# Side-chain swaps in a minibinder against methylthioribose kinase

The target is methylthioribose kinase from Sporomusa acidovorans, possibly a single domain of it: MAKTPGFKEWYLSSIMADTAAYAGTELIRRTVGMAQVKDVTTIADEDKRAFAERVNILCAKDYIMNRTAFLKGEDFVAAVKAASAKA

The starting design is a 71-residue minibinder: MAEDESIDDSIEELLEDLLEQATEWLNGAEEEDEDGSSDDVKLVLRTILRTLIEAFAFIPSKRRERYAFSS

The two are predicted to dock like this:
């Protein structure tokens, strides 16, 4: 019984952290690796492509390095906004 | 079964929150910047959102399988 309320919240937070880490890893692979996405590779303008790549990498770093802080969907979106502002 | 369903419901709520926040941001960016630069941001966000949706589907399923094996 001691596990029910605290365990569920702890378990969900661990899933969210794993999700953030996985998403960050996939963003890196999709930017520079074999799983590149059409949306990034079809940006012909060199400056626009570099911007998109910088945003992806900054966001991925945040997701991986700070994964335990990603508890809600808004946390993920806030990281994209922050990465966009820095790129 | 009921515990699994409750966890799935909680994960679905988190995913819905993500989609709502992302949609709201995309709509706001479109209104604030009609230049070409908002199109670049939307494209990046679409890529990131797709990746997040896939992660949200993959990790909970993988974690449930792991716990089933450990019990």
């Amino acid at each position: 019984m001691a596990k029910t309320p605290g365990f569920k919240e702890w378990y969900l937070s661990s899933i969210m952290a794993d999700t953030a880490a996985y998403a960050g890893t996939e963003l890196i692979r999709r930017t520079v690796g074999m799983a590149q996405v059409k949306d990034v590779t079809t940006i012909a303008d060199e400056d626009k492509r570099a911007f998109a790549e910088r945003v992806n990498i900054l966001c991925a770093k945040d997701y991986i390095m700070n994964r335990t802080a990603f508890l809600k969907g808004e946390d993920f979106v806030a990281a994209v906004k922050a990465a966009s502002a820095k790129a | 079964m009921a515990e699994d369903e409750s966890i799935d419901d909680s994960i679905e709520e988190l995913l819905e929150d993500l989609l709502e926040q992302a949609t709201e941001w995309l709509n706001g960016a479109e209104e604030e910047d009609e230049d070409g630069s908002s199109d670049d941001v939307k494209l990046v966000l679409r890529t990131i959102l797709r990746t997040l949706i896939e992660a949200f589907a993959f990790i909970p399923s993988k974690r449930r399988e792991r716990y089933a094996f450990s019990s």

The site is mostly helical. The binder's first helix runs along target residues Y11, L12, M16, G73 and V77, while its second covers I15, T19, Y22, L27, Y63, F76 and V80. Charged residues, including K8, D18, R30, K48 and K81, border these surfaces. Throughout, labels such as K8 denote the target, and binder residues are identified by position.

All structures and effects on binding are a model's informed guesses, not measurements. Each candidate is built from and compared with the reference, the best design so far.

## E to M at position 3, L to Y at position 45, Y to F at position 67

The original E makes no steady contact, the L rests on V80, and the Y touches Y11. The candidate is predicted to be advantageous and becomes the reference. The M reaches F7, while the F only grazes Y11. At position 45, Y keeps V80 and hydrogen-bonds to S84, plausibly suiting a spot where nonpolar and polar surfaces meet.

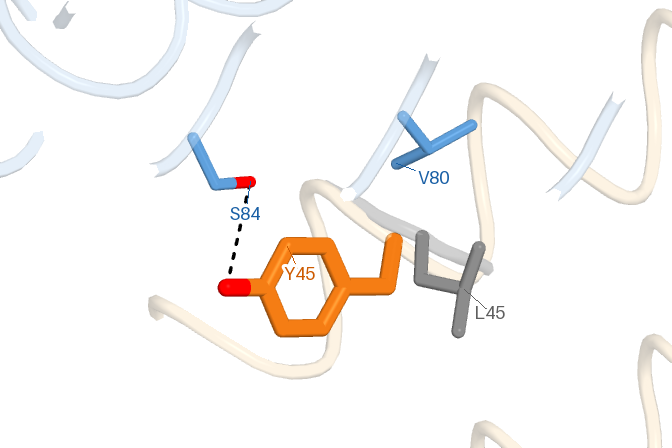
L to Y at position 45 near V80 and S84, with the old side chain gray, the new one orange and target residues blue. Throughout, dashed lines are the polar contacts of just the one model drawn; a bond that most other predictions lack is treated as absent in the text.

## I to E at position 7, T to D at position 51

The I lies against Y11; the T contacts A23 and L27 and hydrogen-bonds to R30. Predicted binding is weaker, and the reference stands. No reliable pose emerges, but placing carboxylates against nonpolar surfaces is a likely cost.

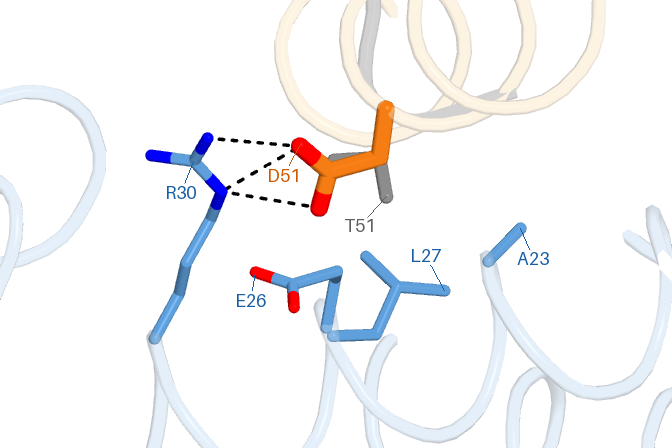
T to D at position 51, with A23, E26, L27 and R30.

## Y to P at position 45, L to W at position 52

The Y engages V80 and S84, and the L sits against Y63 and F76. These swaps are expected to hurt and are dropped. The binder cannot be placed confidently; P may disrupt its second helix, and W may be too large.

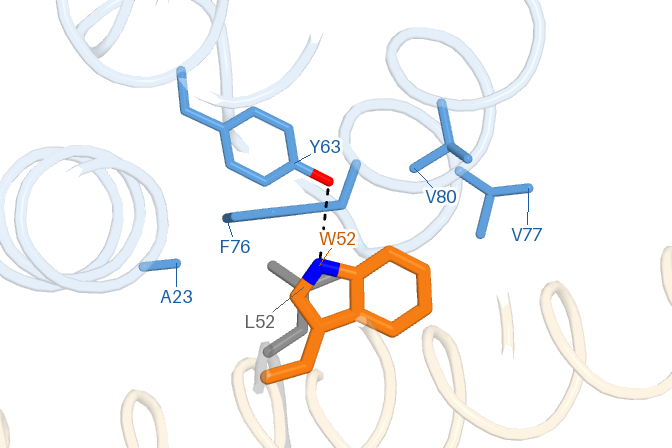
L to W at position 52, with A23, Y63, F76, V77 and V80.

## S to A at position 6, L to V at position 18, D to L at position 40

The S hydrogen-bonds to K8, the L touches G73 and F76, and the D meets I43 and forms a salt bridge with K48. The candidate is predicted to be tolerated, without displacing the reference. Both polar links disappear and V keeps only G73, but the new L packs against K48 and F51, perhaps compensating.

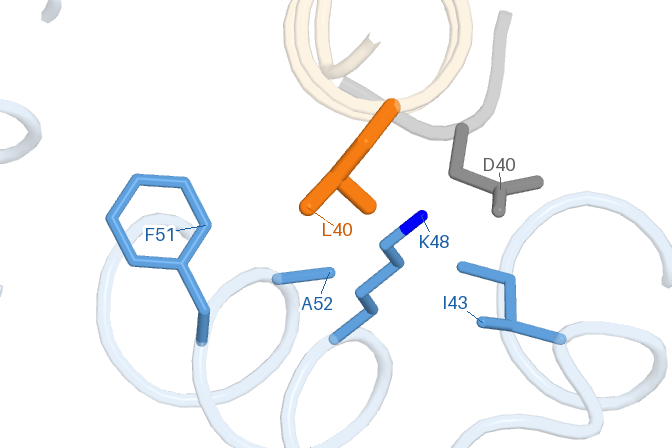
D to L at position 40, with I43, K48, F51 and A52.

## L to K at position 43, I to N at position 59

The L brushes D39, T42 and I43, while the I nestles against I15, D18 and Y22. The pair is expected to reduce affinity and is set aside. The K hardly reaches D39. The N hydrogen-bonds to T19 and the I15 backbone, which probably does not repay the lost packing.

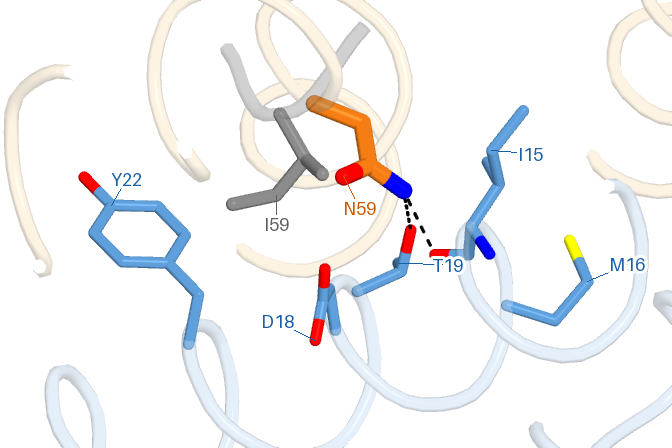
I to N at position 59, with I15, M16, D18, T19 and Y22.

## L to M at position 18, Q to E at position 21

The L contacts G73 and F76, and the Q contacts G73 and E74. Predicted binding is stronger, making this the reference. The flexible M lies on G73 and V77. The E gains a salt bridge to K81, which may outweigh repulsion from nearby E74.

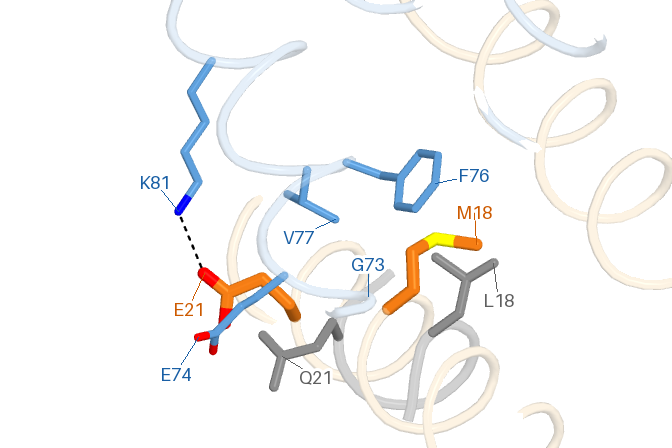
Q to E at position 21 and L to M at position 18, with G73, E74, F76, V77 and K81.

## R to K at position 46, T to S at position 51, L to M at position 52

The R pairs with D39, the T touches A23 and bonds to R30, and the L meets Y63 and F76. This combination is predicted to be damaging and is discarded. The S retains the R30 bond, but K loses the salt bridge and M loses Y63, either of which could be responsible.

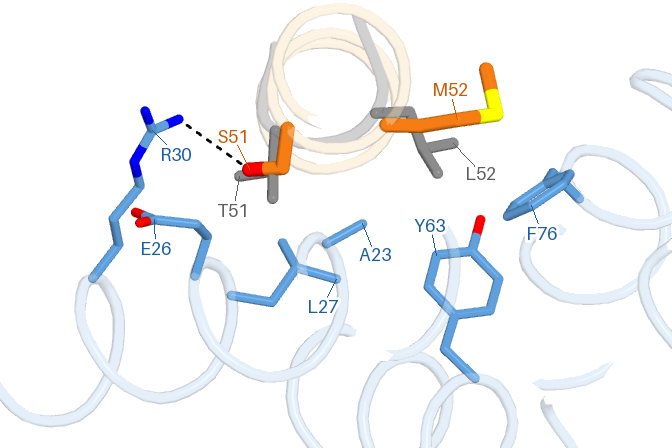
T to S at position 51 and L to M at position 52, with A23, L27, R30, Y63 and F76.

## I to H at position 11, L to V at position 14, R to Q at position 46, F to Y at position 67

Beforehand, the I touches L12 and I15; the L touches L12, M16 and K72; the R pairs with D39; and the F meets Y11. Predicted binding is essentially unchanged, so the reference stays. Contacts with L12, D39 and Y11 fall away at these positions, perhaps offset by a hydrogen bond from H to T19. The D39 salt bridge appears dispensable here.

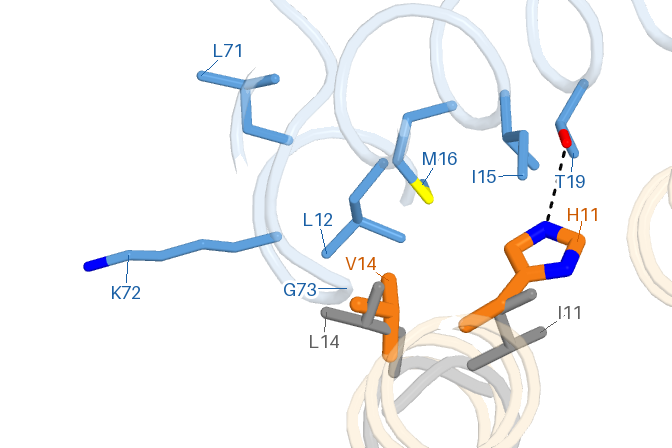
L to V at position 14 and I to H at position 11, with L12, I15, M16, T19 and K72.

## E to Q at position 21, Y to N at position 45, R to L at position 64, F to V at position 67

The E pairs with K81, the Y spans V55, V80 and S84, the R has no stable partner, and the F touches Y11. Together the swaps are expected to hurt, and none is kept. The V holds Y11 and the L skims it. The likelier costs are that neutral Q forfeits the salt bridge and short N scarcely reaches V80.

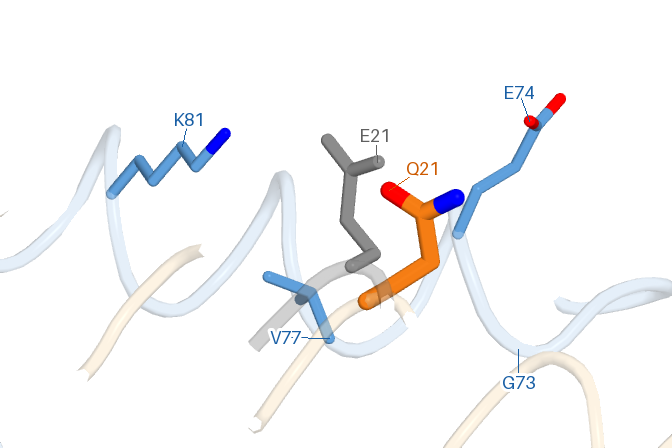
E to Q at position 21, with G73, E74, V77 and K81.

## E to Q at position 54, F to K at position 67

The E forms a salt bridge with R30, and the F leans on Y11. Predicted binding is weaker, leaving the reference in place. The Q has no steady contact, K only brushes Y11, and position 51 loses its bond to R30. Loosening around R30 may contribute.

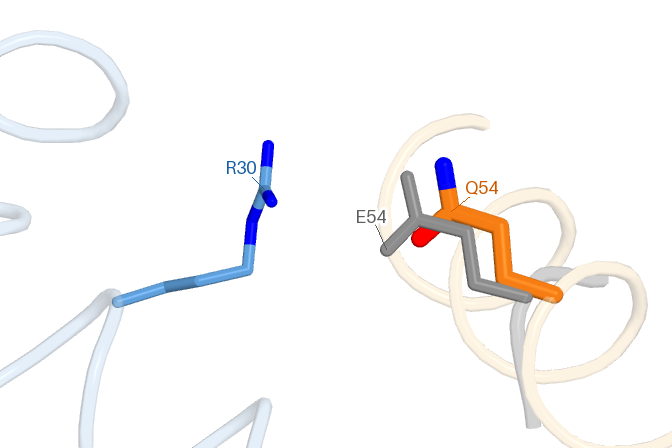
E to Q at position 54, with R30.

## V to I at position 44, I to V at position 59

The V contacts F51 and A52, and the I contacts D18, T19 and Y22. The pair is expected to enhance affinity and is carried forward. Both new side chains keep the same partners, so the contacts do not explain the gain; a subtler improvement in fit is possible.

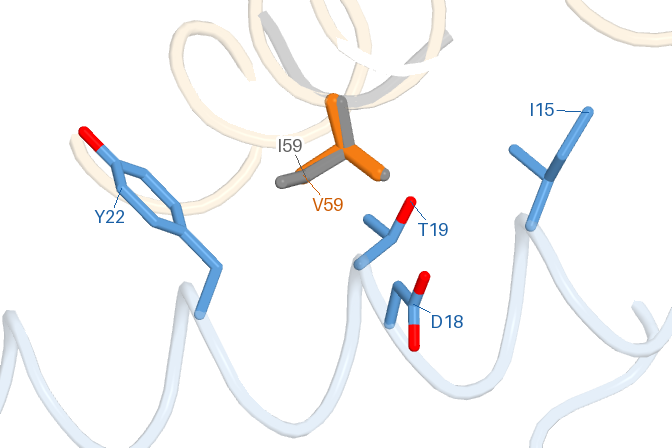
I to V at position 59, with I15, D18, T19 and Y22.

## L to V at position 19, F to H at position 56

The L has no regular target contact, whereas the F covers M16, T19 and F76. The candidate is predicted to be damaging and is not retained. Neither new residue holds a steady contact, and position 18 loses G73 and V77. Packing may suffer in this setting, or V may weaken the first helix.

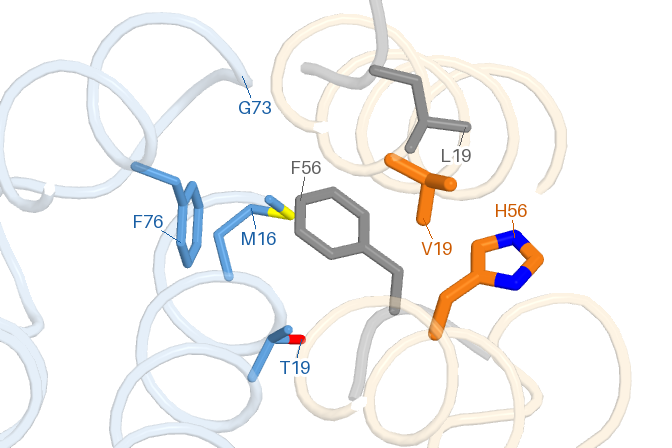
F to H at position 56 and L to V at position 19, with M16, T19, G73 and F76.

## T to N at position 47, V to I at position 59

The T rests against R30, and the V against D18, T19 and Y22. These swaps are expected to reduce affinity, so the reference holds. The N only skims R30, V37 and D39. Although I adds contact with I15, extra bulk at position 59 need not mean a better fit.

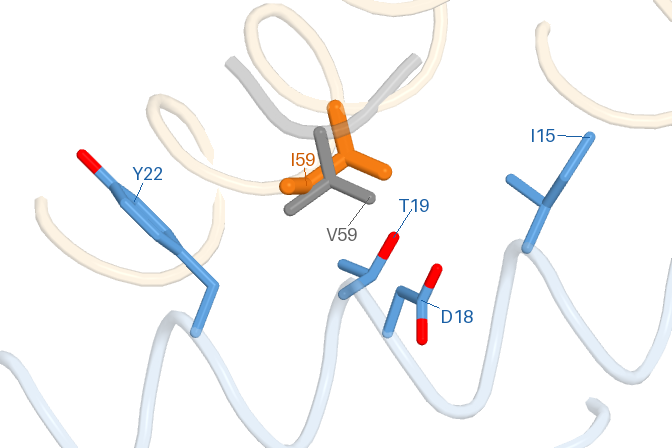
V to I at position 59, with I15, D18, T19 and Y22.

## W to F at position 25, G to E at position 28, F to R at position 58, P to A at position 60

The W contacts V80 and K81, the G has no steady partner, the F lies on Y22, and the P grazes I15. The set is expected to help and becomes the reference. The new F also reaches V77, E pairs with K81, and R both packs against and hydrogen-bonds to Y22. The A makes no lasting contact, but replacing G and P may steady the helices.

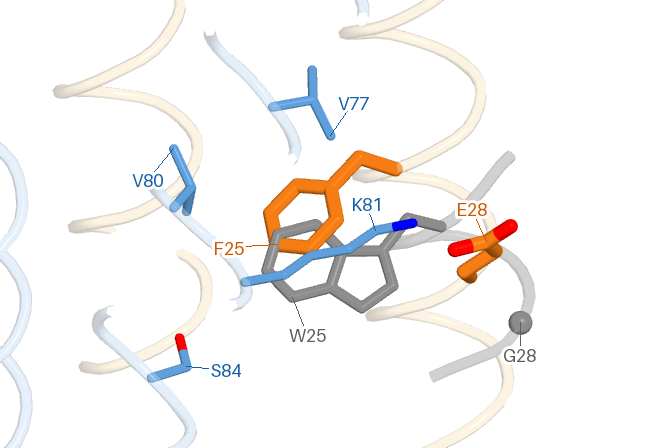
W to F at position 25 and G to E at position 28, with V77, V80, K81 and S84.

## L to A at position 52, F to H at position 56

The L touches F76, and the F touches I15, M16 and T19. Predicted binding is stronger, and both swaps are adopted. The A keeps F76 while H contacts its neighbors only lightly. Position 48 gains Y63, and position 49 gains V77 and V80, suggesting that less bulk lets the helix settle closer. Since H also appeared in a candidate predicted to be weaker, its effect may depend on its surroundings.

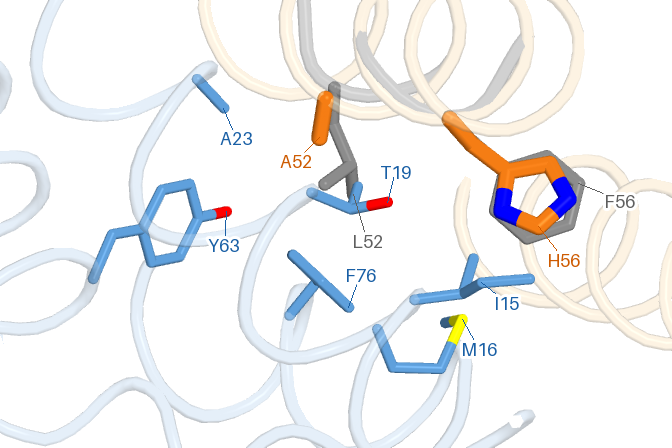
L to A at position 52 and F to H at position 56, with I15, M16, T19, Y63 and F76.

## D to A at position 17, Y to Q at position 45

The D hydrogen-bonds to the G73 backbone, and the Y packs against V80 and S84, also bonding to the latter. The pair is predicted to be severely damaging and is rejected. The A cannot make the backbone bond. The Q keeps V80 and the S84 bond, so the lost G73 anchor, the missing aromatic ring or both probably matter.

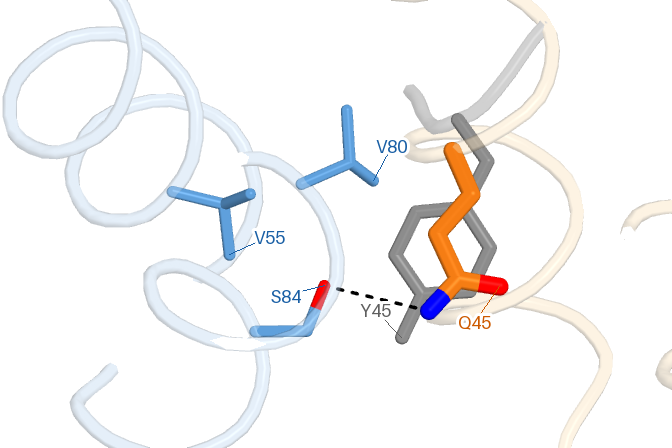
Y to Q at position 45, with V55, V80 and S84.

## M to W at position 18, R to E at position 50

The M fits against M16, G73 and F76, while the R sits near the like-charged R30. Predicted binding is much weaker, and the reference remains. The E finds no steady partner, despite a charge that complements R30. The W adds T19, but position 55 loses T19 and position 67 loses Y11, hinting that the large ring displaces the second helix.

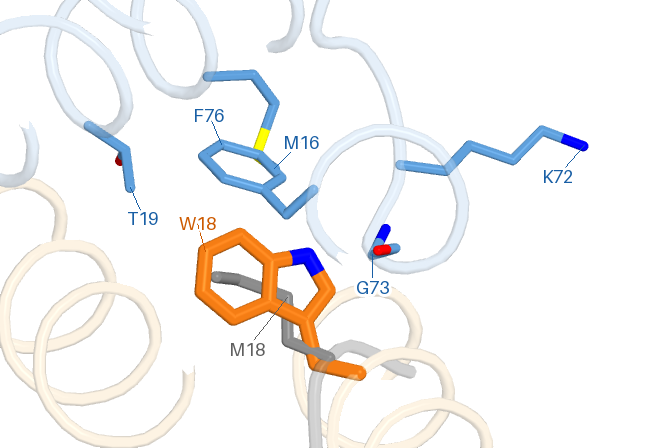
M to W at position 18, with M16, T19, K72, G73 and F76.

## S to E at position 37, D to Y at position 40

The S, in the binder's loop, bonds to K48 through its backbone; the D lightly touches K48, R49 and A52. The swaps are predicted to be tolerated but are not adopted. The E forms a salt bridge with K48 and Y packs against it, apparently exchanging one adequate arrangement for another.

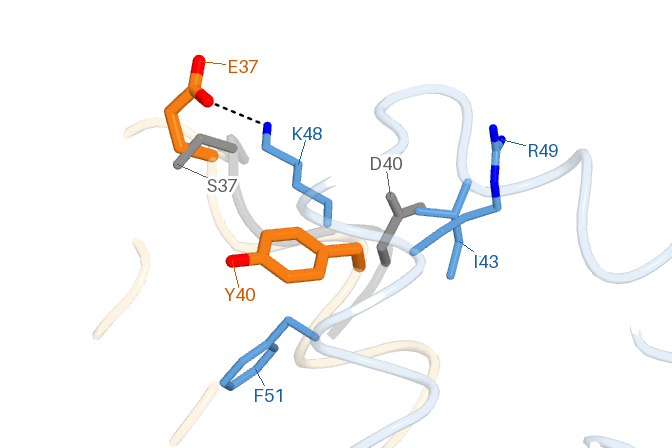
D to Y at position 40 and S to E at position 37, with I43, K48, R49 and F51.

## E to S at position 20, V to L at position 41

The E has no consistent target contact, and the V touches F51. Little change in affinity is expected, and the reference is kept. The S likewise has no partner and L still meets F51, which probably explains the similarity.

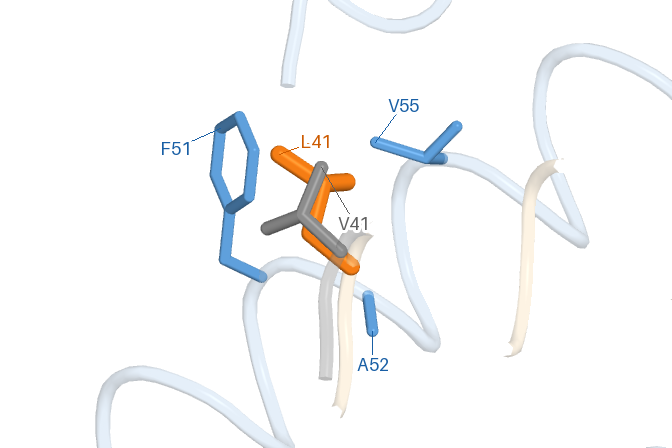
V to L at position 41, with F51, A52 and V55.

## The final design and the target's preferences

The best design overall is the candidate that introduces A at position 52 and H at position 56: MAMDESIDDSIEELLEDMLEEATEFLNEAEEEDEDGSSDDVKLIYRTILRTAIEAHARVASKRRERFAFSS

Its modelled interface is confident, and its predicted binding is far stronger than that of the starting design.

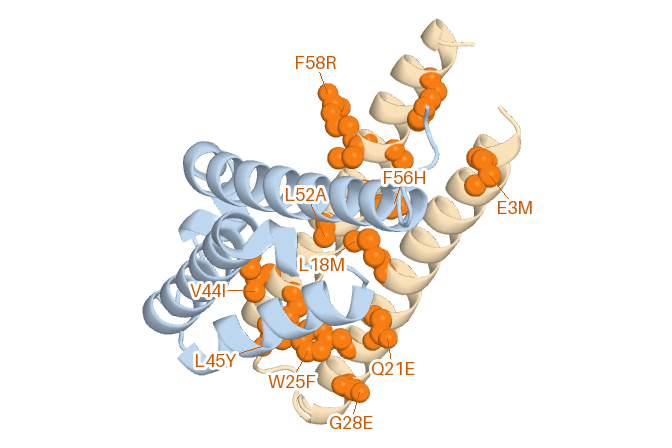
The final complex, with the target pale blue, the binder pale orange and side chains that differ from the start shown as orange spheres.

Because the swaps come in groups, preferences at single positions remain inferences. The predictions favor a well-fitted, largely nonpolar core. On the first helix, positions 7, 11 and 14 cover the surface from F7 to M16, M at position 18 meets G73 and F76, and F at position 25 covers V77 and V80. On the second, I at positions 44 and 48 and L at position 49 supply bulk, while A at positions 52 and 55 and V at position 59 stay compact. Every candidate that replaces Y at position 45 is predicted to be weaker.

Around this core, the predictions favor D at position 17 for the G73 backbone, R at position 58 for Y22, and R at position 63 for S14 and D18. Acids at positions 21, 28 and 54 also appear suitable, although their salt bridges to K81 or R30 do not persist in the final model. Positions 20, 37, 40 and 41 seem permissive. The predictions argue against W at positions 18 and 52, P within the second helix at position 45, acids on the nonpolar surfaces at positions 7 and 51, and giving up packing for hydrogen bonds at position 59.